# Reshaping a nanobody's interface with a Rap1a domain protein

The target was a Rap1a immunity protein domain-containing protein from Gammaproteobacteria.

Target sequence: MSILSRVIGTRKIFIVSLLWTLSASLPAQDVQGNYNVMGLGNNSCSAYVHEHAAHAAYYLSWLAGYMTAYNYTQEDTYSIFSETKNVMQIETWLLDYCKFNGEETFEQATKSLIRNMKYFRIRSKE

Starting nanobody, numbered sequentially along the chain: DVQLVESGGGLVQPGGSLRLSCAASESIFNYFGMAWYRQGPGEQRELVAVILRSGATFYADSVKGRFTISRDNAKNMVYLLMSNLRPEDTAVYYCNREDTEPWGQGTQVTVSS

A model of the two together, with the target as the first chain:
Amino acid sequence: MSILSRVIGTRKIFIVSLLWTLSASLPAQDVQGNYNVMGLGNNSCSAYVHEHAAHAAYYLSWLAGYMTAYNYTQEDTYSIFSETKNVMQIETWLLDYCKFNGEETFEQATKSLIRNMKYFRIRSKE
Amino acid sequence: DVQLVESGGGLVQPGGSLRLSCAASESIFNYFGMAWYRQGPGEQRELVAVILRSGATFYADSVKGRFTISRDNAKNMVYLLMSNLRPEDTAVYYCNREDTEPWGQGTQVTVSS
Repeated sequence: MSILSRVIGTRKIFIVSLLWTLSASLPAQDVQGNYNVMGLGNNSCSAYVHEHAAHAAYYLSWLAGYMTAYNYTQEDTYSIFSETKNVMQIETWLLDYCKFNGEETFEQATKSLIRNMKYFRIRSKE
Repeated sequence: DVQLVESGGGLVQPGGSLRLSCAASESIFNYFGMAWYRQGPGEQRELVAVILRSGATFYADSVKGRFTISRDNAKNMVYLLMSNLRPEDTAVYYCNREDTEPWGQGTQVTVSS
């Protein structure tokens, strides 16, 4: 009998390997790939654009928490921010995105930012 | 679906210049932003430059000060002006809207002495 057939039918202890794979860094989504967006990440882009002048720090705090989770969960990522990262450049991206995509959520704008900023990320602390 | 056609690549010596062009359907400039990417031999595709609808631009550190992204809305074109080219700039260059299907065929840039 192959150990692979017991675990995947070849190895007796592939439960450990399977558990390791299942427990590693996977995003928490339901079986259809849905997930809940909490806090002001669920606000519309239109709300962000309208509120930005008065509430920028609140949105930046939400963003910082989101990006911390990104850094923790993504391989080869110390920080999604690069040396070109400053608040004005990040806010330029988010405001421009949200002006163009008013019906989307702030979390969707943040995903657009991350999709592009990952190319500029700091890969290691050093 | 949007159609993207890259052109302007070629063989150039180190220190040389090239201007890449991306012809897009009229509707592509209604999008948030456009970008240039490149993929070197055996490498993953990487972002080179972005131009947003507002005109704001972003560059990879490796090309900052040497490359300029621009667009011409009347001609429905995006450009990448590459100056002071180096052997490490050798790659296939693609334009795209934020890393989204579909991709064009790209244009080859080869920097060799």

Every structure and binding outcome described here was computed, and none was measured.

## CDR2 and its neighboring loops

The first candidate carried F58->I in the binder's CDR2, where the phenylalanine had rested against target Q89 and W93. Under this substitution, the predicted interface became far weaker than that of the starting design, which remained the reference, meaning the best design so far. No reliable pose emerged. A smaller, branched side chain probably could not replace the ring's broad contact with the tryptophan.

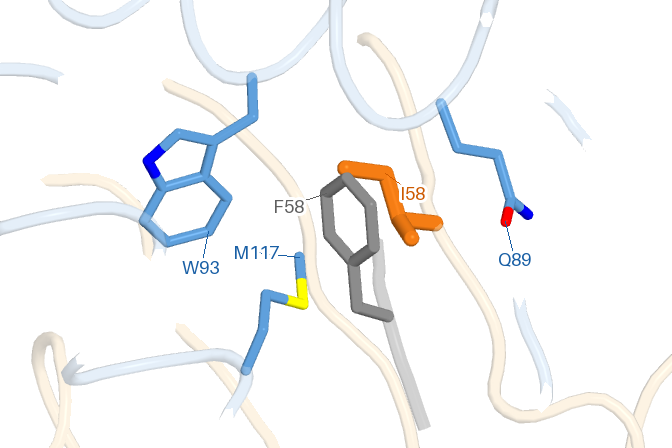
F58->I, with the old side chain in gray, the new one in orange, and target Q89, W93 and M117 in blue. Throughout, dashed lines are the polar contacts of just the one model drawn; a bond that most other predictions lack is treated as absent in the text.

F29->L changed a CDR1 residue that had no steady contact with the target. This variant was predicted to bind far worse and could not be placed with confidence. The contacts did not explain the loss.

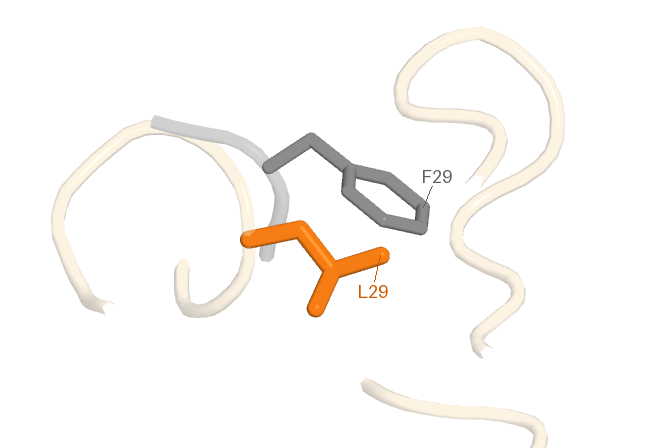
F29->L, with no target residue near enough to draw.

L52->F/S54->K altered CDR2, where L52 had lain against target W93 and D96, and S54 had hydrogen-bonded to that aspartate. When binding was modelled, the variant bound far less strongly than the reference. Its pose was uncertain. Although lysine could in principle pair with aspartate, either larger side chain may have crowded the target helix.

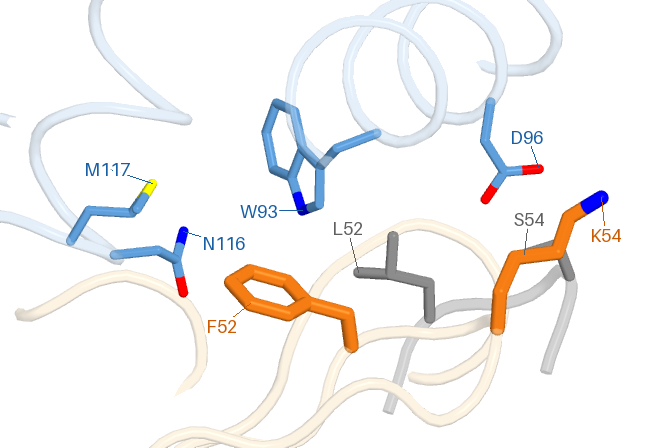
L52->F/S54->K beside target W93, D96, N116 and M117.

L52->F/E98->D paired the same leucine substitution with a shorter acid in CDR3. Binder E98 had made a hydrogen bond to target S112, plus a salt bridge and a backbone hydrogen bond to target R115. In terms of predicted binding, the pair was inferior to the reference, with no dependable pose. Aspartate kept the charge but may have lacked the reach, though the phenylalanine could equally have been responsible.

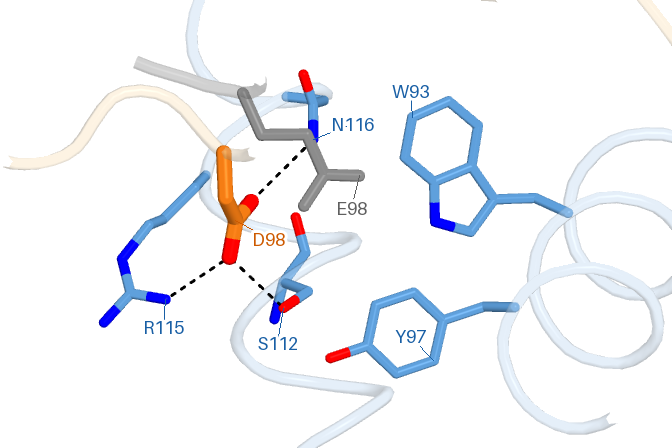
E98->D among target W93, Y97, S112, R115 and N116.

N30->L/E98->W replaced that glutamate again, along with a CDR1 asparagine that had grazed target F100. With these substitutions, the computed interface became far weaker, and its geometry was unresolved. Tryptophan could not form the salt bridge, a plausible cost that could not be separated from the change at position 30.

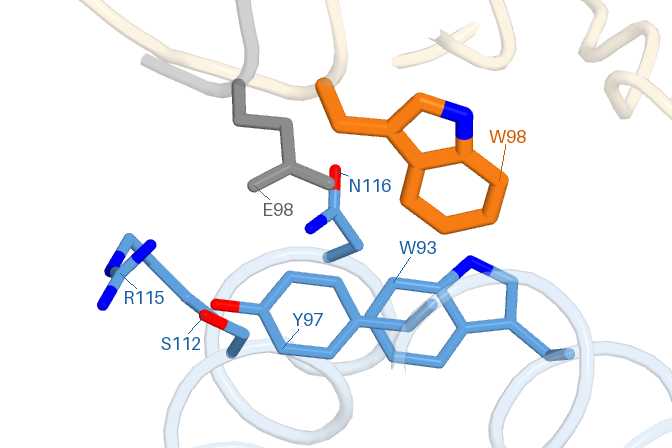
E98->W among target W93, Y97, S112, R115 and N116.

## Along the target helix from W93 to F100

F32->N/S54->G removed a CDR1 ring that had touched target W93, D96, Y97 and F100, together with the serine bonded to target D96. This variant was predicted to bind better and became the reference. Binder N32 only brushed target Y97, but G54, G55 and A56 in CDR2 now made backbone hydrogen bonds to target D96, with A56 also resting against it. Glycine's flexibility, the removal of the ring, or both may have let the loop curl around the carboxylate.

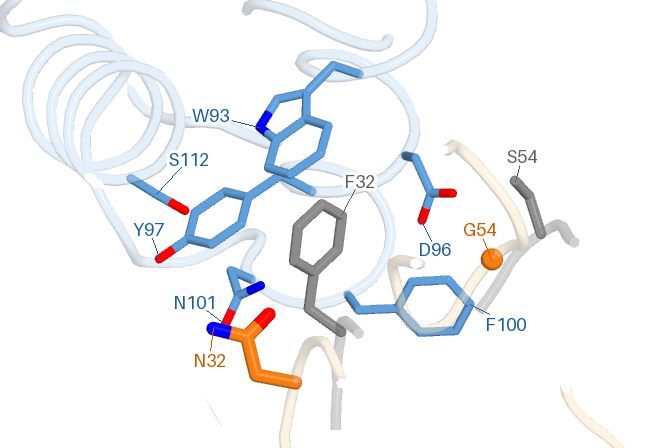
F32->N/S54->G with nearby target residues, including W93, D96, Y97 and F100.

F58->H changed a ring that now contacted target Q89, W93, L113 and M117. Assessed against the new reference, the variant was expected to bind far less strongly. No trustworthy pose was found. Histidine is aromatic but smaller and more polar, and probably suited this largely hydrophobic patch poorly.

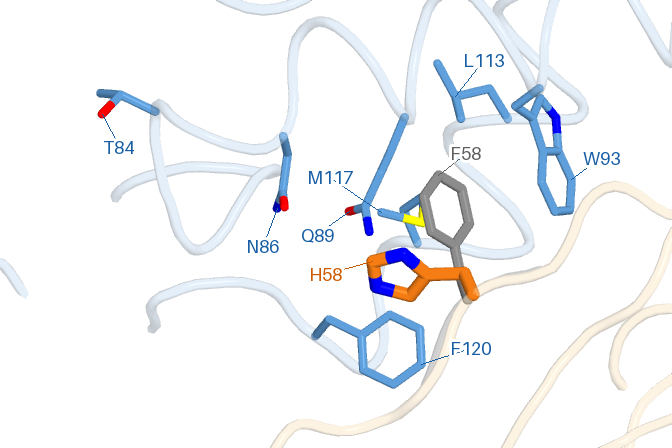
F58->H with nearby target residues, including Q89, W93, L113 and M117.

G33->A added a methyl group at a CDR1 position with no consistent target contact. For predicted binding, this made the binder superior to the reference, and the substitution was carried forward. A33 lightly touched target W93 and N116, while binder N32 gained a hydrogen bond to target N101. Because alanine restricts the backbone more than glycine does, it may have steadied the loop and positioned its neighbor.

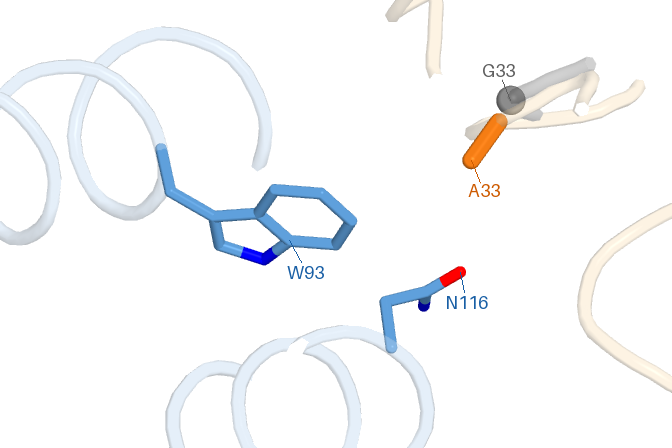
G33->A beside target W93 and N116.

G54->K put a long, charged side chain on the binder glycine whose backbone had bonded to target D96. Under this substitution, the modelled interface became far weaker. The new contacts could not be established, but lysine probably crowded the turn or disfavored its shape. A nearby opposite charge seemed insufficient compensation.

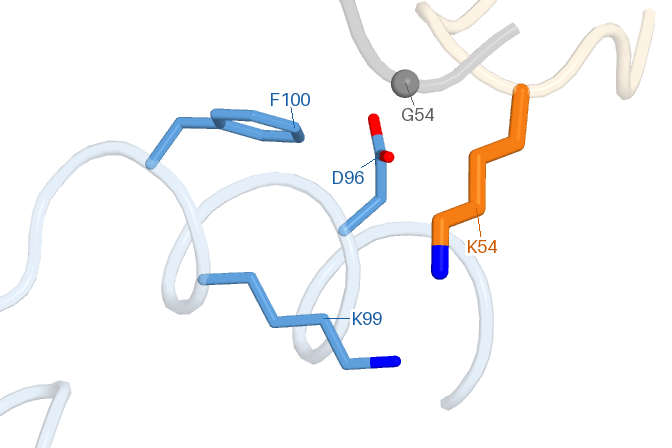
G54->K beside target D96, K99 and F100.

N32->P replaced the binder asparagine that had leaned on target Y97 and hydrogen-bonded to target N101. The prediction for this variant was worse binding. Proline kept the tyrosine contact but lost the hydrogen bond. Elsewhere, binder F29 met target F100, binder L47 met target N116, and binder D61 came close to the like-charged target E83. The missing bond and this repulsion may have outweighed the added packing.

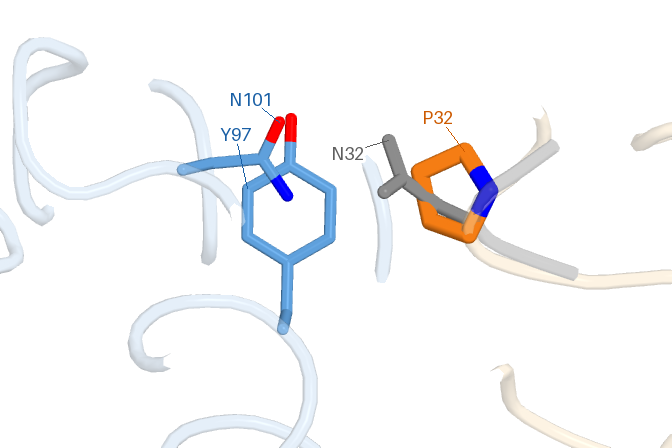
N32->P beside target Y97 and N101.

## CDR2 and the CDR3 contact with target Y119

F58->Y/D99->E enlarged two binder residues. F58 had been touching target Q89, T92, W93 and M117, while D99 had lain against target Y119 and hydrogen-bonded to it. In the computed assessment, the variant bound far less strongly than the reference and had no clear pose. The added hydroxyl may have been hard to bury, or the longer acid may have misaligned its hydrogen bond.

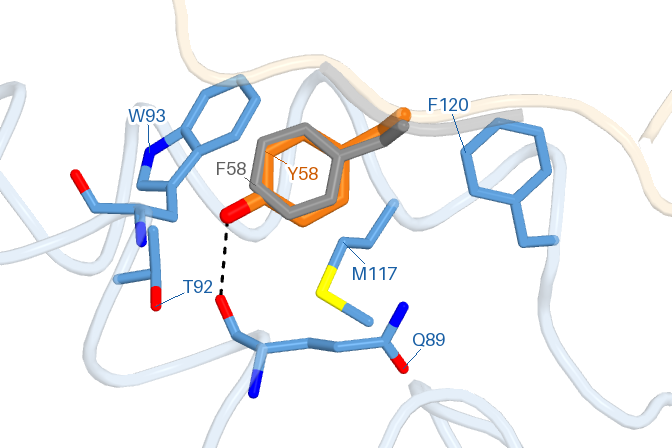
F58->Y among target Q89, T92, W93, M117 and F120.

G54->P/D99->Y changed the same aspartate and the CDR2 glycine bonded to target D96. In terms of expected binding, the pair was far inferior to the reference, and its placement was unreliable. Proline lacks a backbone amide hydrogen and could have disrupted the turn, although the bulky tyrosine might also have contributed.

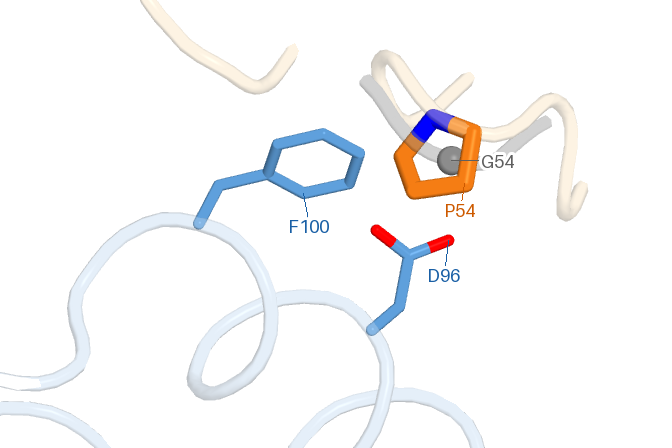
G54->P laid onto the earlier design's pose, with target D96 and F100.

## The loops facing target D96 and N101

F29->L/A56->T combined a substitution at binder F29, still without steady target contact, with one at A56, which had touched target D96 and bonded to it through the backbone. Under this pair, the predicted interface became stronger, and the candidate became the reference. T56 kept the alanine's interactions, added a side-chain hydrogen bond to target D96 and reached target T92, while L29 made no lasting contact. Threonine's hydroxyl and methyl offered a plausible explanation, but it was never tested alone, and F29->L had been tested alone only in the starting design.

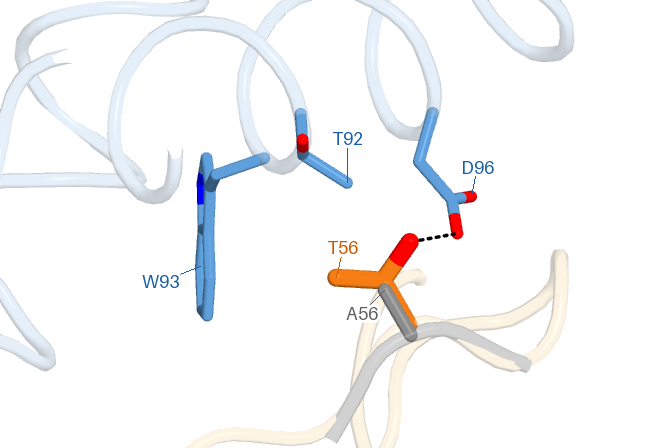
A56->T beside target T92, W93 and D96.

N32->P/T56->V replaced the binder side chains that had hydrogen-bonded to target N101 and D96, respectively. This variant was predicted to bind far worse. P32 still touched target Y97 and V56 still touched target T92, but the bond to N101 disappeared, as did those from binder positions 55 and 56 to D96. Valine resembles threonine without its hydroxyl, so a loosened polar network may have compounded the cost seen earlier with proline.

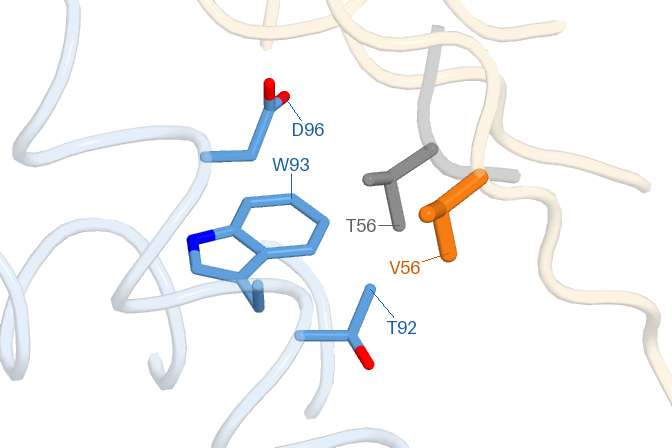
T56->V beside target T92, W93 and D96.

N32->I exchanged the binder's partner for target Y97 and N101 for a hydrophobic residue. When modelled, the variant bound far less strongly than the reference. Isoleucine touched both target residues but made no hydrogen bond, and binder F58 lost its contact with target W93. The branched side chain may have shifted how the whole nanobody sat.

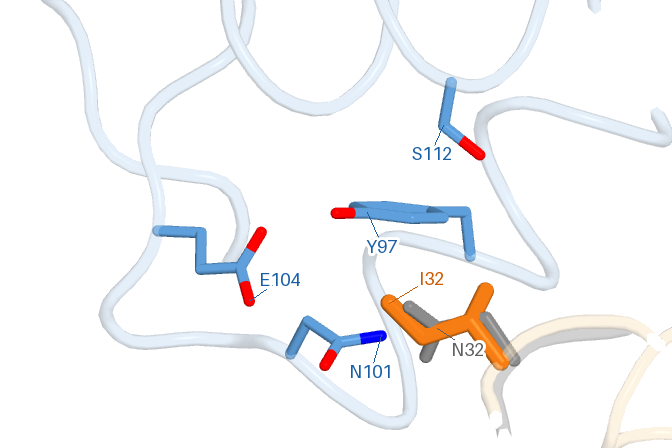
N32->I among target Y97, N101, E104 and S112.

L52->F/G54->L added bulk to CDR2, where L52 had contacted target W93 and D96, and the G54 backbone had bonded to the latter. For predicted binding, the pair was far inferior to the reference. No convincing pose emerged, and either substitution could have obstructed the loop's close approach to the helix.

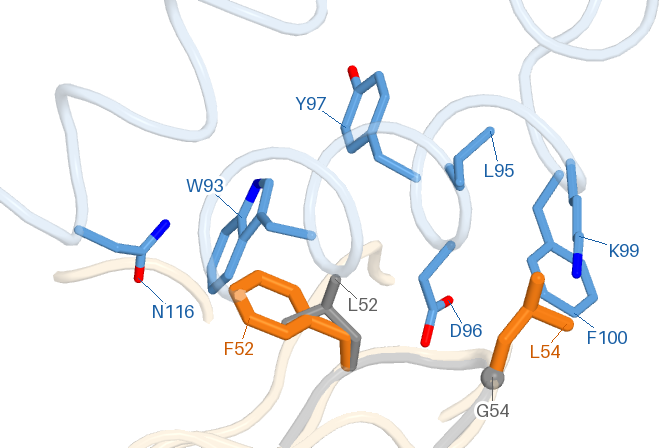
L52->F/G54->L laid onto the earlier design's pose, with target residues including W93, D96 and F100.

## The interface as a whole

The best design carried F29->L/F32->N/G33->A/S54->G/A56->T. It was predicted to bind far better than the starting nanobody, and its interface was modelled with confidence.

Final sequence: DVQLVESGGGLVQPGGSLRLSCAASESILNYNAMAWYRQGPGEQRELVAVILRGGTTFYADSVKGRFTISRDNAKNMVYLLMSNLRPEDTAVYYCNREDTEPWGQGTQVTVSS

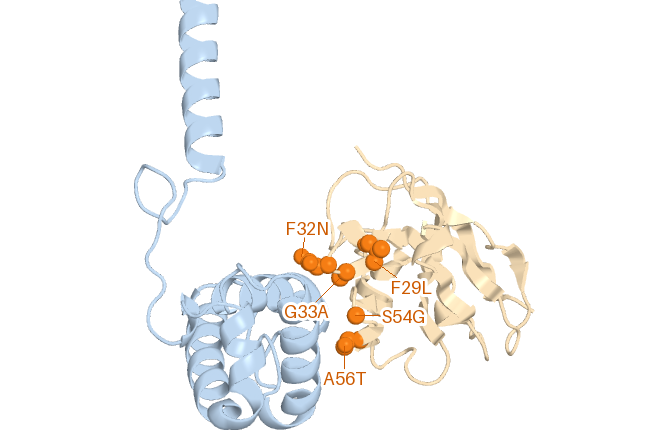
The final complex, with the target in pale blue, the binder in pale orange, and side chains that differ from the start as orange spheres.

The predictions favored a binder that surrounded target D96 with hydrogen bonds, using a compact G54–G55 turn and a small hydroxyl-bearing residue, T56. Beside it, the binder's hydrophobic V50, L52 and F58 covered target W93, with phenylalanine preferred over isoleucine or histidine at 58. In CDR1, they favored alanine at 33 and a polar asparagine at 32 that could bond to target N101.

The favored design also kept acidic E98 and D99 facing target R115 and Y119, although these were only ever changed alongside other positions. Binder R53 against target F100, Y37 against target Y119, and L47 against target Y119 and F120 completed the interface and were never varied.

The predictions argued against bulk at binder position 54, replacing F58, and giving up the hydrogen-bonding side chain at 32. Phenylalanine at 52, proline at 54 and valine at 56 also looked unfavorable, though only in paired substitutions.